The target was a DUF305 domain-containing protein from Rhodobacterales.

Target sequence: MDHSAMGHGDQASDMRSEIAGFDAMPEHVQENLRRMATTMPAMEEGMMQEDADVAFACAMIAHHQGAIDMAQVLLEYGDDPQMIELAGEIIAAQVGEIDEMTT

Starting minibinder sequence: SRLLDDGDRDFNRALDRAVEGAPPEAREAVRRRAIFSRAVFEEHIEAARALPEEQIPGFYRKLRELAFFLMPSPVEGFEVLRSLERRLQ

Predicted starting complex, target first:
């Protein structure tokens, strides 16, 4: 009864059942949507924490993780030097902020 | 698609506001972030334009989520989510 293992494989399948034409989209678009299927629920769950300080920290971490994911996707699929440089800057800044929030 | 055009405009306005509102020490970083975010969102908007019209609203809901993560902070992220949601009503 391990939904997390099923969730990884089924996330792509769920997208196809909800968005006709998903498989024909550019691969980096598919990957960004696939990653958001994990990060968006994590953000929503964090926001529901009853302790306001915990909810704020969870929302910031989830937001930053999603931003890092998109920058990583660009690094994997992109070929524009300016965009590659910007993606690296985003990752470094977001990782640093998460580090500050957890130390 | 009118939905995609309106969503694109609203996202870019939200980015402009985020740059304008950035504190002095963060302004350049936010400006550079906005260059990245604008380009990424545009690519996803363009991918959506190739979809059959009846599928665009479903994909637009995912674009709202993308826009959230593309904003410099969760505060601006929630603002853009609400802004884009209004177009579905």
């Amino acid at each position: 009864m391990d939904h997390s293992a099923m969730g990884h494989g089924d996330q792509a399948s769920d997208m196809r059942s909800e968005i006709a034409g998903f498989d024909a989209m550019p691969e980096h678009v598919q990957e960004n949507l696939r990653r958001m299927a994990t990060t968006m629920p994590a953000m929503e769950e964090g926001m529901m924490q009853e302790d306001a300080d915990v909810a704020f920290a969870c929302a910031m971490i989830a937001h930053h993780q999603g931003a890092i994911d998109m920058a990583q996707v660009l690094l994997e699929y992109g070929d524009d030097p300016q965009m590659i440089e910007l993606a690296g800057e985003i990752i470094a800044a977001q990782v640093g902020e998460i580090d500050e929030m957890t130390t | 698609s009118r939905l995609l055009d309106d969503g694109d405009r609203d996202f870019n306005r939200a980015l402009d506001r985020a740059v304008e509102g950035a504190p002095p020490e963060a302004r350049e970083a936010v400006r550079r972030r906005a260059i990245f975010s604008r380009a990424v969102f545009e690519e996803h908007i363009e991918a959506a334009r190739a979809l059959p019209e009846e599928q665009i609203p479903g994909f637009y809901r995912k674009l709202r989520e993308l826009a959230f993560f593309l904003m410099p902070s969760p505060v601006e992220g929630f603002e853009v989510l609400r802004s884009l949601e209004r177009r579905l009503q």

All structures and effects described here are predictions from a structural model, plausible but not verified by experiment.

## Design 1

Lys62Asn/Phe69Val changed the binder's third helix. Lys62 had touched target Met15 and Leu33, and Phe69 had nestled among target Met36, Thr39, Met40, His63, Gly66 and Met70. Upon these changes, the complex was predicted to form far less readily than with the starting design, which remained the running best. No reliable binding mode emerged. Valine probably left much of the ring's pocket empty, though the shortened Lys62 may also have contributed.

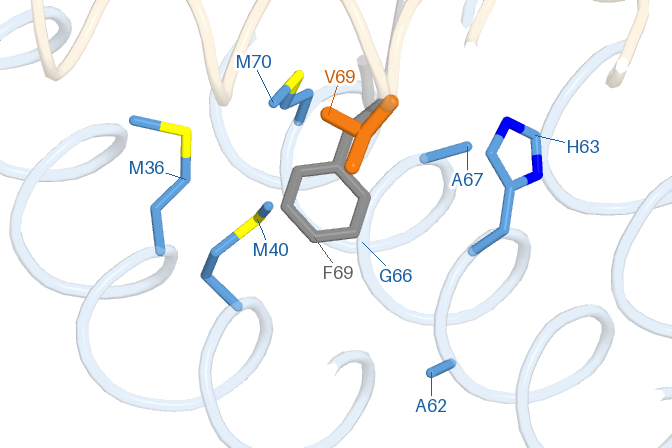
Phe69Val near target Met36, Met40, His63 and Met70, with the old side chain gray, the new one orange and target residues blue. The close-ups each come from a single predicted structure, whose polar contacts are dashed; the text counts only contacts that most of the models share.

## Design 2

Phe36Leu/Leu66His replaced two hydrophobic residues. Phe36, on the second helix, had lain among target Ala71, Leu74, Met83, Leu86, Ala87 and Ile90, and Leu66 against target Met36 and Met70. With this pair, the modelled association deteriorated sharply, leaving no dependable placement. Leucine may have underfilled the first site, and polar histidine may have suited the methionines poorly.

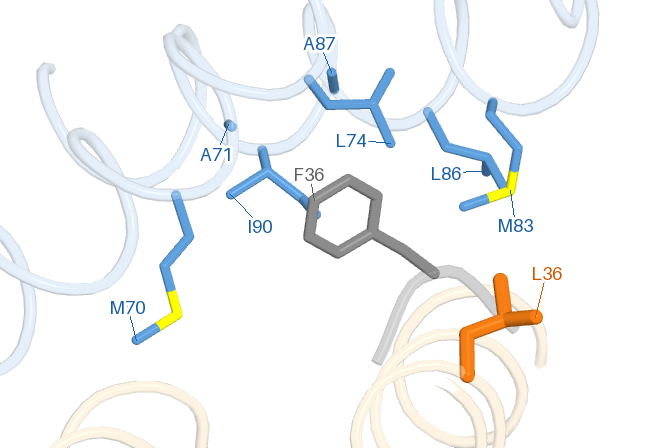
Phe36Leu among target Leu74, Met83, Leu86 and Ile90.

## Design 3

Gln55Met/Leu66Ile altered the third helix, where Gln55 had met target Ala20 and Leu66 had bridged the two methionines. After these changes, the binder was expected to hold the target far more loosely than the running best, and its position was uncertain. Isoleucine kept leucine's size and hydrophobicity, so any fault there probably lay in its branching near the backbone. Losing the glutamine amide was another possible cause.

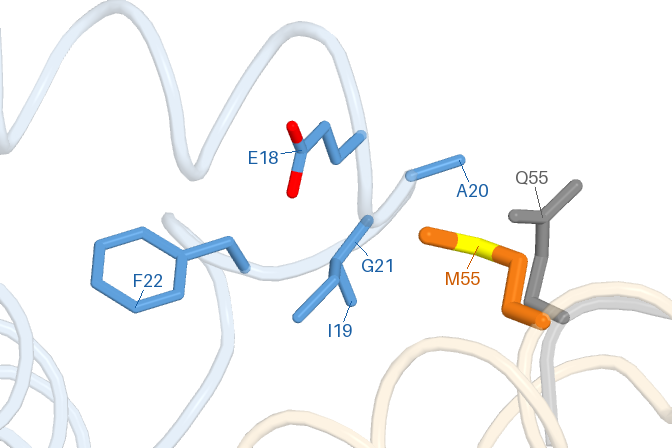
Gln55Met beside target Ile19, Ala20 and Gly21.

## Design 4

Ala47Trp/Phe69Ala enlarged a second-helix residue that had touched target Val29 and removed the ring between target Met40, His63 and Met70. Upon this exchange, the computed complex formed much less readily and had no trustworthy arrangement. As in design 1, a vacated Phe69 pocket was a plausible reason, although tryptophan could also have crowded Val29.

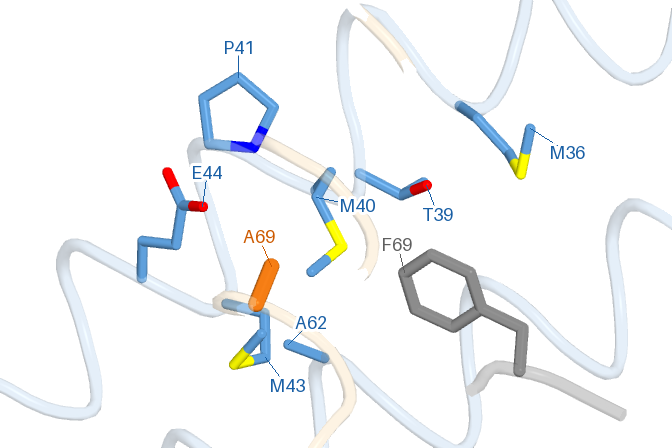
Phe69Ala near target Met36, Thr39, Met40 and Met43.

## Design 5

Leu51Asn/Pro74Asp made two positions polar. Leu51, in a binder loop, had rested on target Gly21 and Met25, and Pro74, in the fourth helix, on target Met60 and His63. With these changes, the predicted association weakened greatly, and the binder could not be placed with confidence. Both new side chains favor water, so covering methionines with them was probably costly.

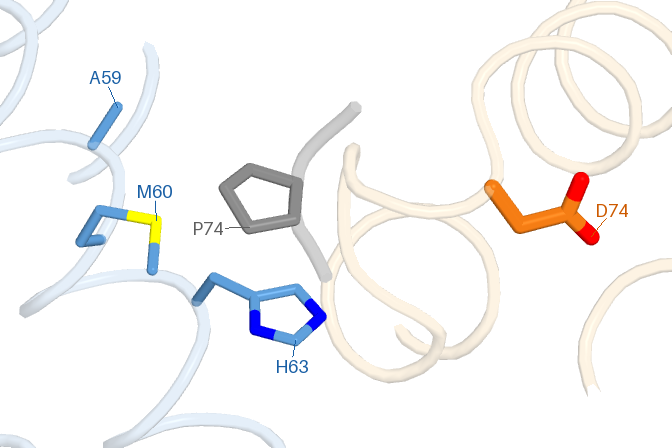
Pro74Asp beside target Ala59, Met60 and His63.

## Design 6

Arg33Thr/Gln55Met changed residues that had contacted target Ile90 and Ala20, respectively. After these changes, the modelled grip was far looser than that of the running best, with no convincing binding mode. Threonine lacked the long aliphatic stem with which arginine could reach Ile90. Gln55Met had now appeared in two setbacks, but never alone, so its role stayed unresolved.

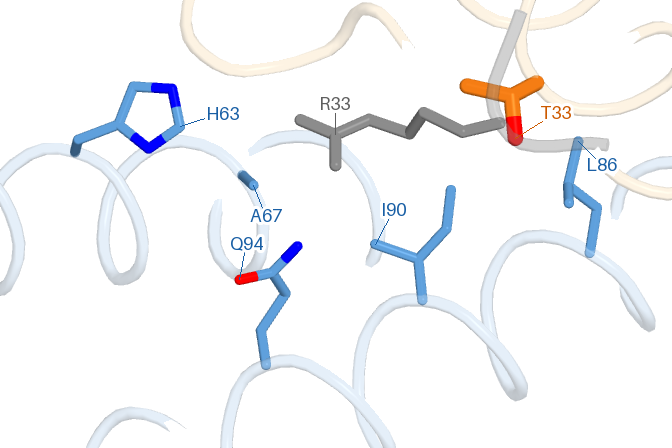
Arg33Thr near target Leu86, Ile90 and Gln94.

## Design 7

Phe59Arg/Leu70Ile changed the third helix, where Phe59 had covered target Ile19, Met25 and Leu33, and Leu70 had touched target Met70. Upon these changes, the complex was predicted to form far less readily, and its geometry was unsettled. A charge in that nonpolar patch seemed the likelier problem, though isoleucine may also have fitted the helix less well.

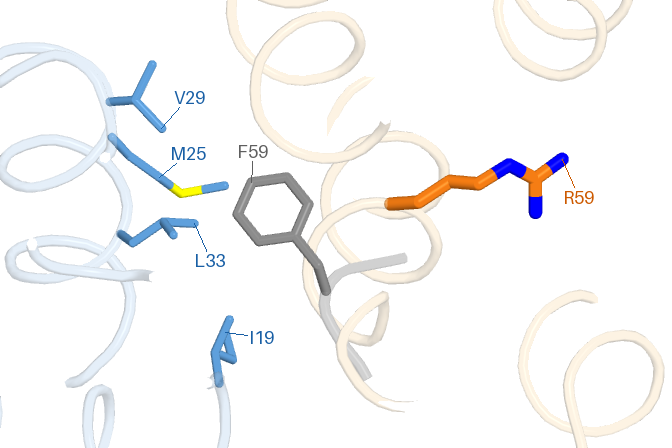
Phe59Arg facing target Ile19, Met25, Val29 and Leu33.

## Design 8

Leu51Tyr/Phe59Trp enlarged two residues that had shared target Met25 as a partner. With both larger rings, the computed association deteriorated severely, and no reliable placement was found. The chemistry remained largely hydrophobic, which suggested a shortage of room beside the target's Ile19-to-Met25 stretch.

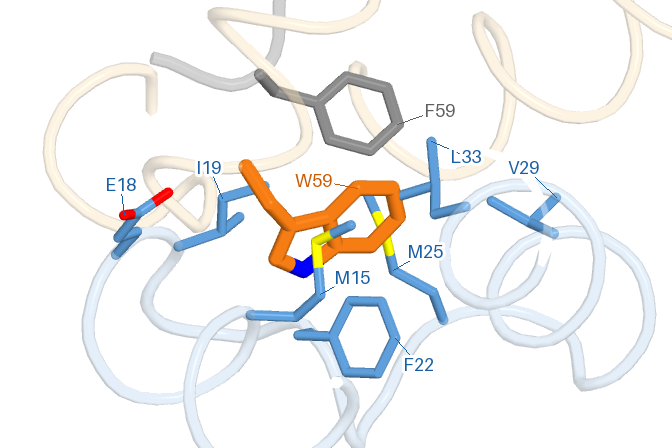
Phe59Trp near target Ile19, Phe22, Met25 and Leu33.

## Design 9

Leu66Phe/Ser73Glu put a ring where leucine had met target Met36 and Met70, and a charge at a loop position that had only grazed target His63. After these changes, the binder was expected to hold on far more loosely than the running best, and its orientation was unclear. The ring might have been crowded by its neighbors, or glutamate might have disturbed the loop; the pair could not distinguish these.

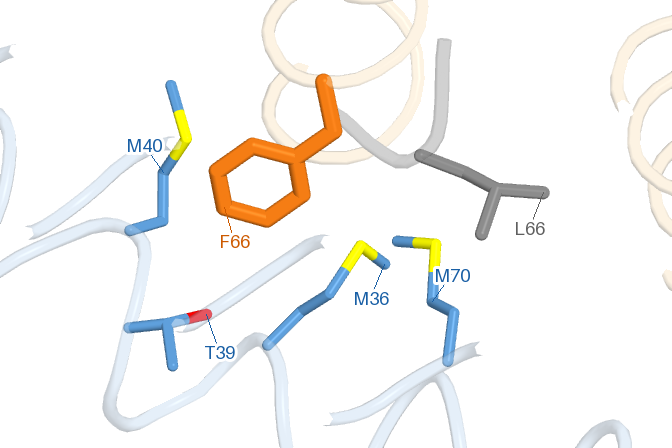
Leu66Phe near target Met36, Thr39, Met40 and Met70.

## Design 10

Glu65Asp/Phe68Leu trimmed two third-helix residues. Glu65 had lain against target Met36 and Met40, and Phe68 against target Met43 and His63. Upon these changes, the complex was predicted to form more readily, and this design became the running best.

Asp65 kept both methionine contacts. Leu68 touched target Met40 and Met43, and its backbone made a hydrogen bond to target His63, while binder Phe69 lost contact with target Met36. The smaller leucine may have let the backbone settle against the histidine, although neither change was tested alone.

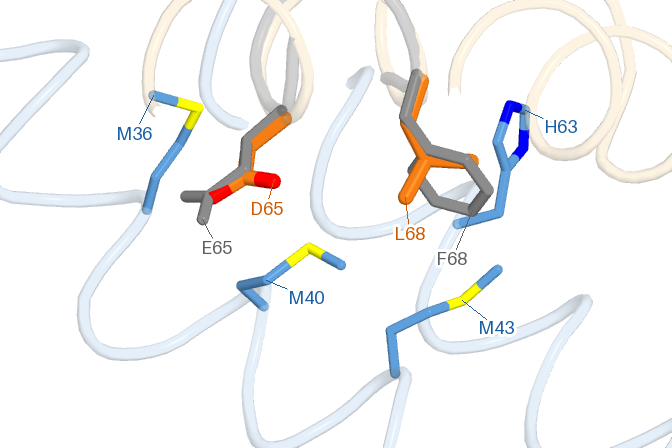
Phe68Leu and Glu65Asp beside target Met36, Met40, Met43 and His63.

## Design 11

Phe59Ile/Leu66Phe, added to design 10, removed one ring from the third helix and introduced another. Phe59 had been touching target Ile19, Met25, Val29 and Leu33, and Leu66 target Met36 and Met70. With this pair, the modelled association improved, and the new running best carried both changes alongside Asp65 and Leu68.

Ile59 retained only target Ile19 and Met25, while Phe66 kept its methionines and also reached target Asn32 and Leu33. Binder Ala47 gained target Pro26, and binder Lys62 lost target Leu33. The changes may have been complementary, with Phe66 taking over surface that position 59 had released. Design 9's setback therefore probably reflected Ser73Glu or the different neighbors of Phe66.

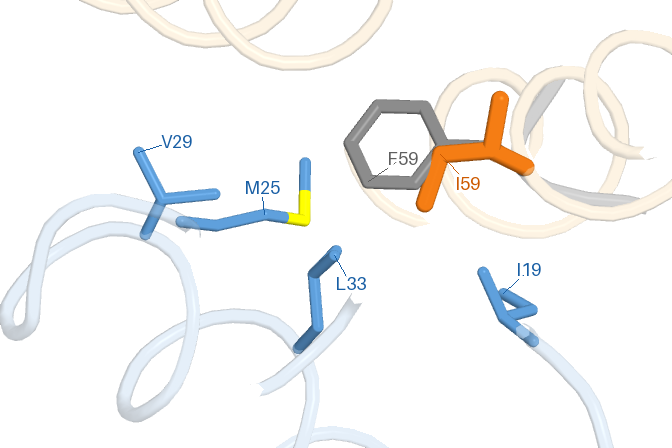
Phe59Ile facing target Ile19, Met25, Val29 and Leu33.

## Design 12

Asp65Leu/Phe78Arg was made on design 11, in which Asp65 had touched target Met36 and Met40, and fourth-helix Phe78 target Met43 and Met47. After these changes, the predicted hold was far looser than that of the running best, with no credible binding mode. Methionine pairs well with aromatic rings, so replacing Phe78 with a charge was the more obvious suspect.

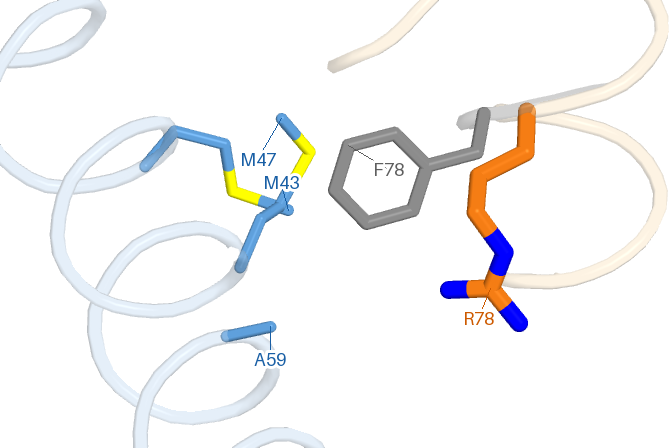
Phe78Arg near target Met43, Met47 and Ala59.

## Design 13

Phe36Thr/Leu81Gly removed the ring from the target pocket around Leu74, Met83 and Ile90, along with a leucine that had only brushed target Met40. Upon these changes, the computed complex formed far less readily.

Thr36 reached only target Met83 and Ile90, and Gly81 made no consistent contact. Binder Ala39 lost target Met83, although binder Ile59 gained target Leu33. The largely emptied pocket offered a likely explanation, and glycine may also have destabilized the fourth helix.

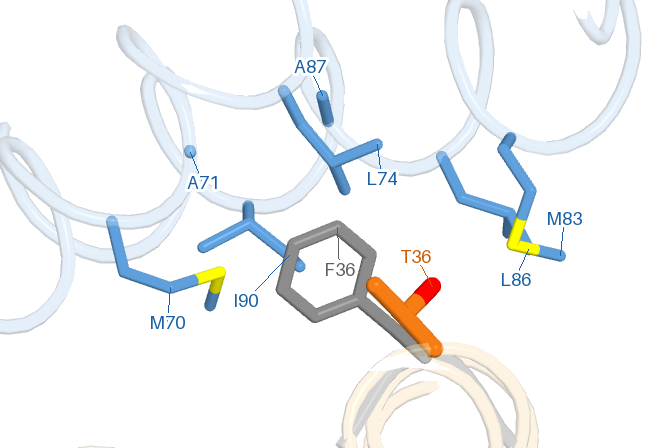
Phe36Thr among target Leu74, Met83, Leu86 and Ile90.

## Design 14

Ile59Val/Met71Thr shortened the residue touching target Ile19 and Met25, and a loop residue whose backbone had hydrogen-bonded to target His63. With these changes, the predicted association deteriorated sharply.

Val59 kept Ile19 but lost Met25, and Thr71 preserved the backbone bond. Farther away, binder Arg32 lost its salt bridge to target Glu85. Valine may have been too short, but these modest losses did not fully explain so large a drop.

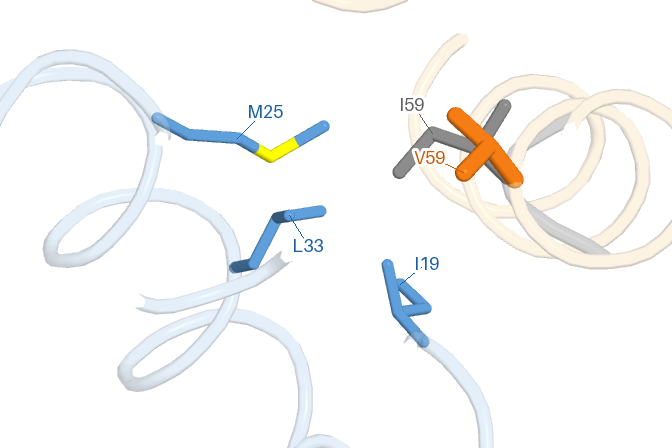
Ile59Val near target Ile19, Met25 and Leu33.

## Design 15

Ile35Arg/Gln55Tyr changed both ends of a span of the interface. Ile35 had rested on target Leu86, while Gln55 by now touched target Ile19 and Ala20 and hydrogen-bonded to the latter's backbone. After these changes, the binder was expected to hold on much more loosely than the running best, and could not be positioned reliably. Arginine put a charge against a leucine, and tyrosine probably could not reproduce the amide's bond.

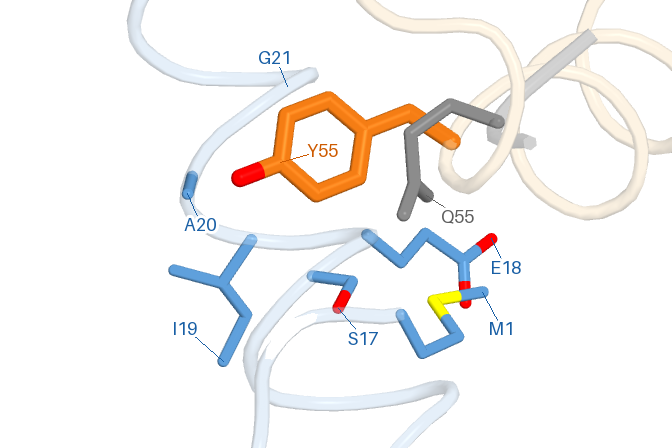
Gln55Tyr beside target Glu18, Ile19 and Ala20.

## Design 16

Arg32Glu/Lys62Arg altered two salt-bridging residues. Arg32 had paired with target Glu85 and Glu89 and touched Leu86; Lys62 had paired with target Glu18 and touched Met15 and Ile19. Upon these changes, the complex was predicted to form far less readily, with no well-defined arrangement. Repulsion between Glu32 and the two target glutamates seemed the likeliest cause, since Arg62 at least kept its charge.

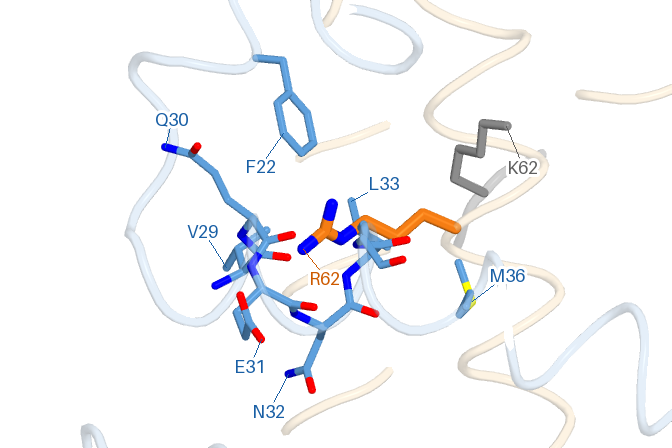
Lys62Arg near target Val29, Asn32, Leu33 and Met36.

## Design 17

Phe36Leu/Phe66Ala removed the ring beside target Met83 and Ile90 and the ring spanning target Asn32, Leu33, Met36 and Met70. With both gone, the modelled association weakened drastically, and no secure placement remained. Lost hydrophobic filling at both sites was a natural reading, consistent with designs 2 and 13, though the cost of each could not be separated.

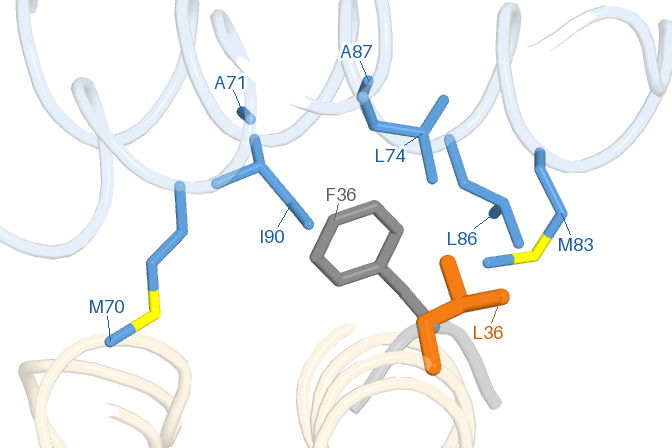
Phe36Leu among target Ala71, Leu74, Met83 and Ile90.

## Design 18

Arg32His/Phe78Tyr changed the partner of target Glu85 and Glu89 and added a hydroxyl to the ring against target Met43 and Met47. After these changes, the computed hold was far looser than that of the running best, and the binding mode was uncertain. Short and mostly uncharged, histidine probably could not sustain the salt bridges, and the hydroxyl may have lacked a partner among the methionines.

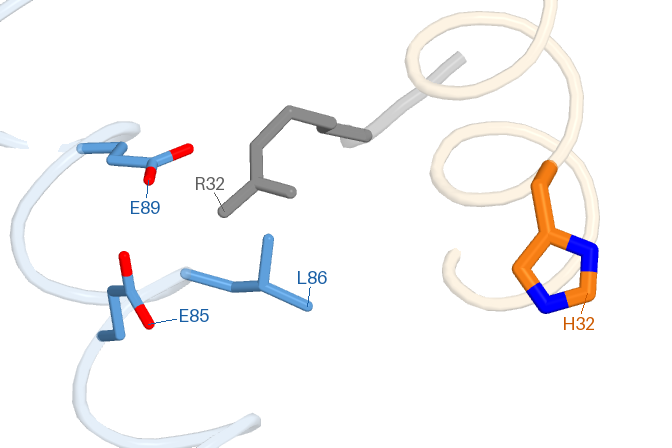
Arg32His beside target Glu85, Leu86 and Glu89.

## Design 19

Glu43Phe/Phe66Asn replaced a second-helix glutamate that had hydrogen-bonded to target His28, and the ring lying across target Leu33, Met36 and Met70. Upon these changes, the complex was predicted to form far less readily and had no dependable geometry. Each change plausibly mismatched its site: phenylalanine could not keep the hydrogen bond, and asparagine was small and polar for a hydrophobic patch.

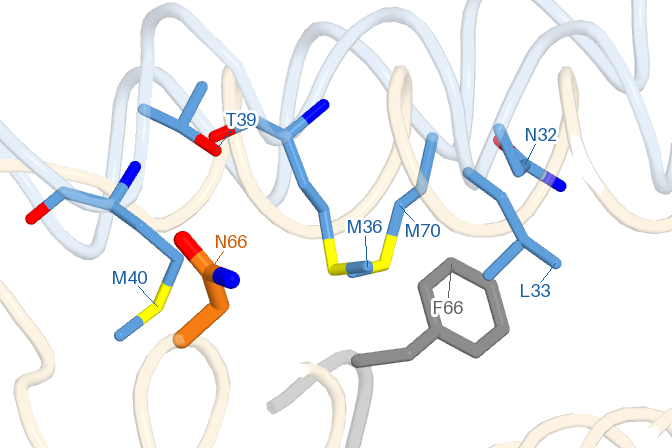
Phe66Asn near target Asn32, Leu33, Met36 and Met70.

## What the predictions favored

Design 11 was the best overall, with a confidently modelled interface. It differed from the start by Phe59Ile/Glu65Asp/Leu66Phe/Phe68Leu, all on the third helix.

Final sequence: SRLLDDGDRDFNRALDRAVEGAPPEAREAVRRRAIFSRAVFEEHIEAARALPEEQIPGIYRKLRDFALFLMPSPVEGFEVLRSLERRLQ

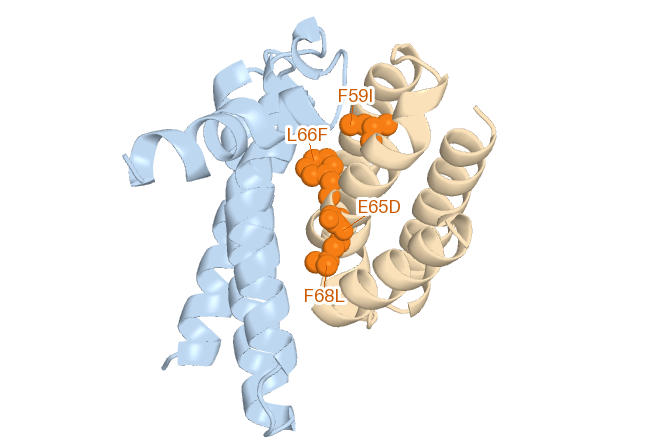
The whole final complex, with the target pale blue, the binder pale orange and the side chains that differ from the start as orange spheres.

Because changes always came in pairs, preferences at single positions remained inferences. The predictions favored closely fitted hydrophobic side chains on this methionine-rich surface. Binder Phe36 filled the target pocket around Leu74, Met83, Leu86 and Ile90; Phe69 sat among target Met40, His63 and Met70; and Phe78 covered target Met43 and Met47. On the third helix, the favored combination was a ring at 66 with medium aliphatic residues at 59 and 68 and aspartate at 65.

Polar contacts framed this core. The predictions favored arginine at 32 for target Glu85 and Glu89, and lysine at 62 for target Glu18. The best design also kept hydrogen bonds from binder Glu43, His44 and Gln55 to target His28, Asn32 and the Ala20 backbone, respectively, and from the backbone at 68 and 71 to target His63.

The predictions argued against shrinking the rings at 36 and 69, placing charged or small polar residues at 59, 66 or 78, enlarging 51 and 59 together, and removing the positive charge at 32.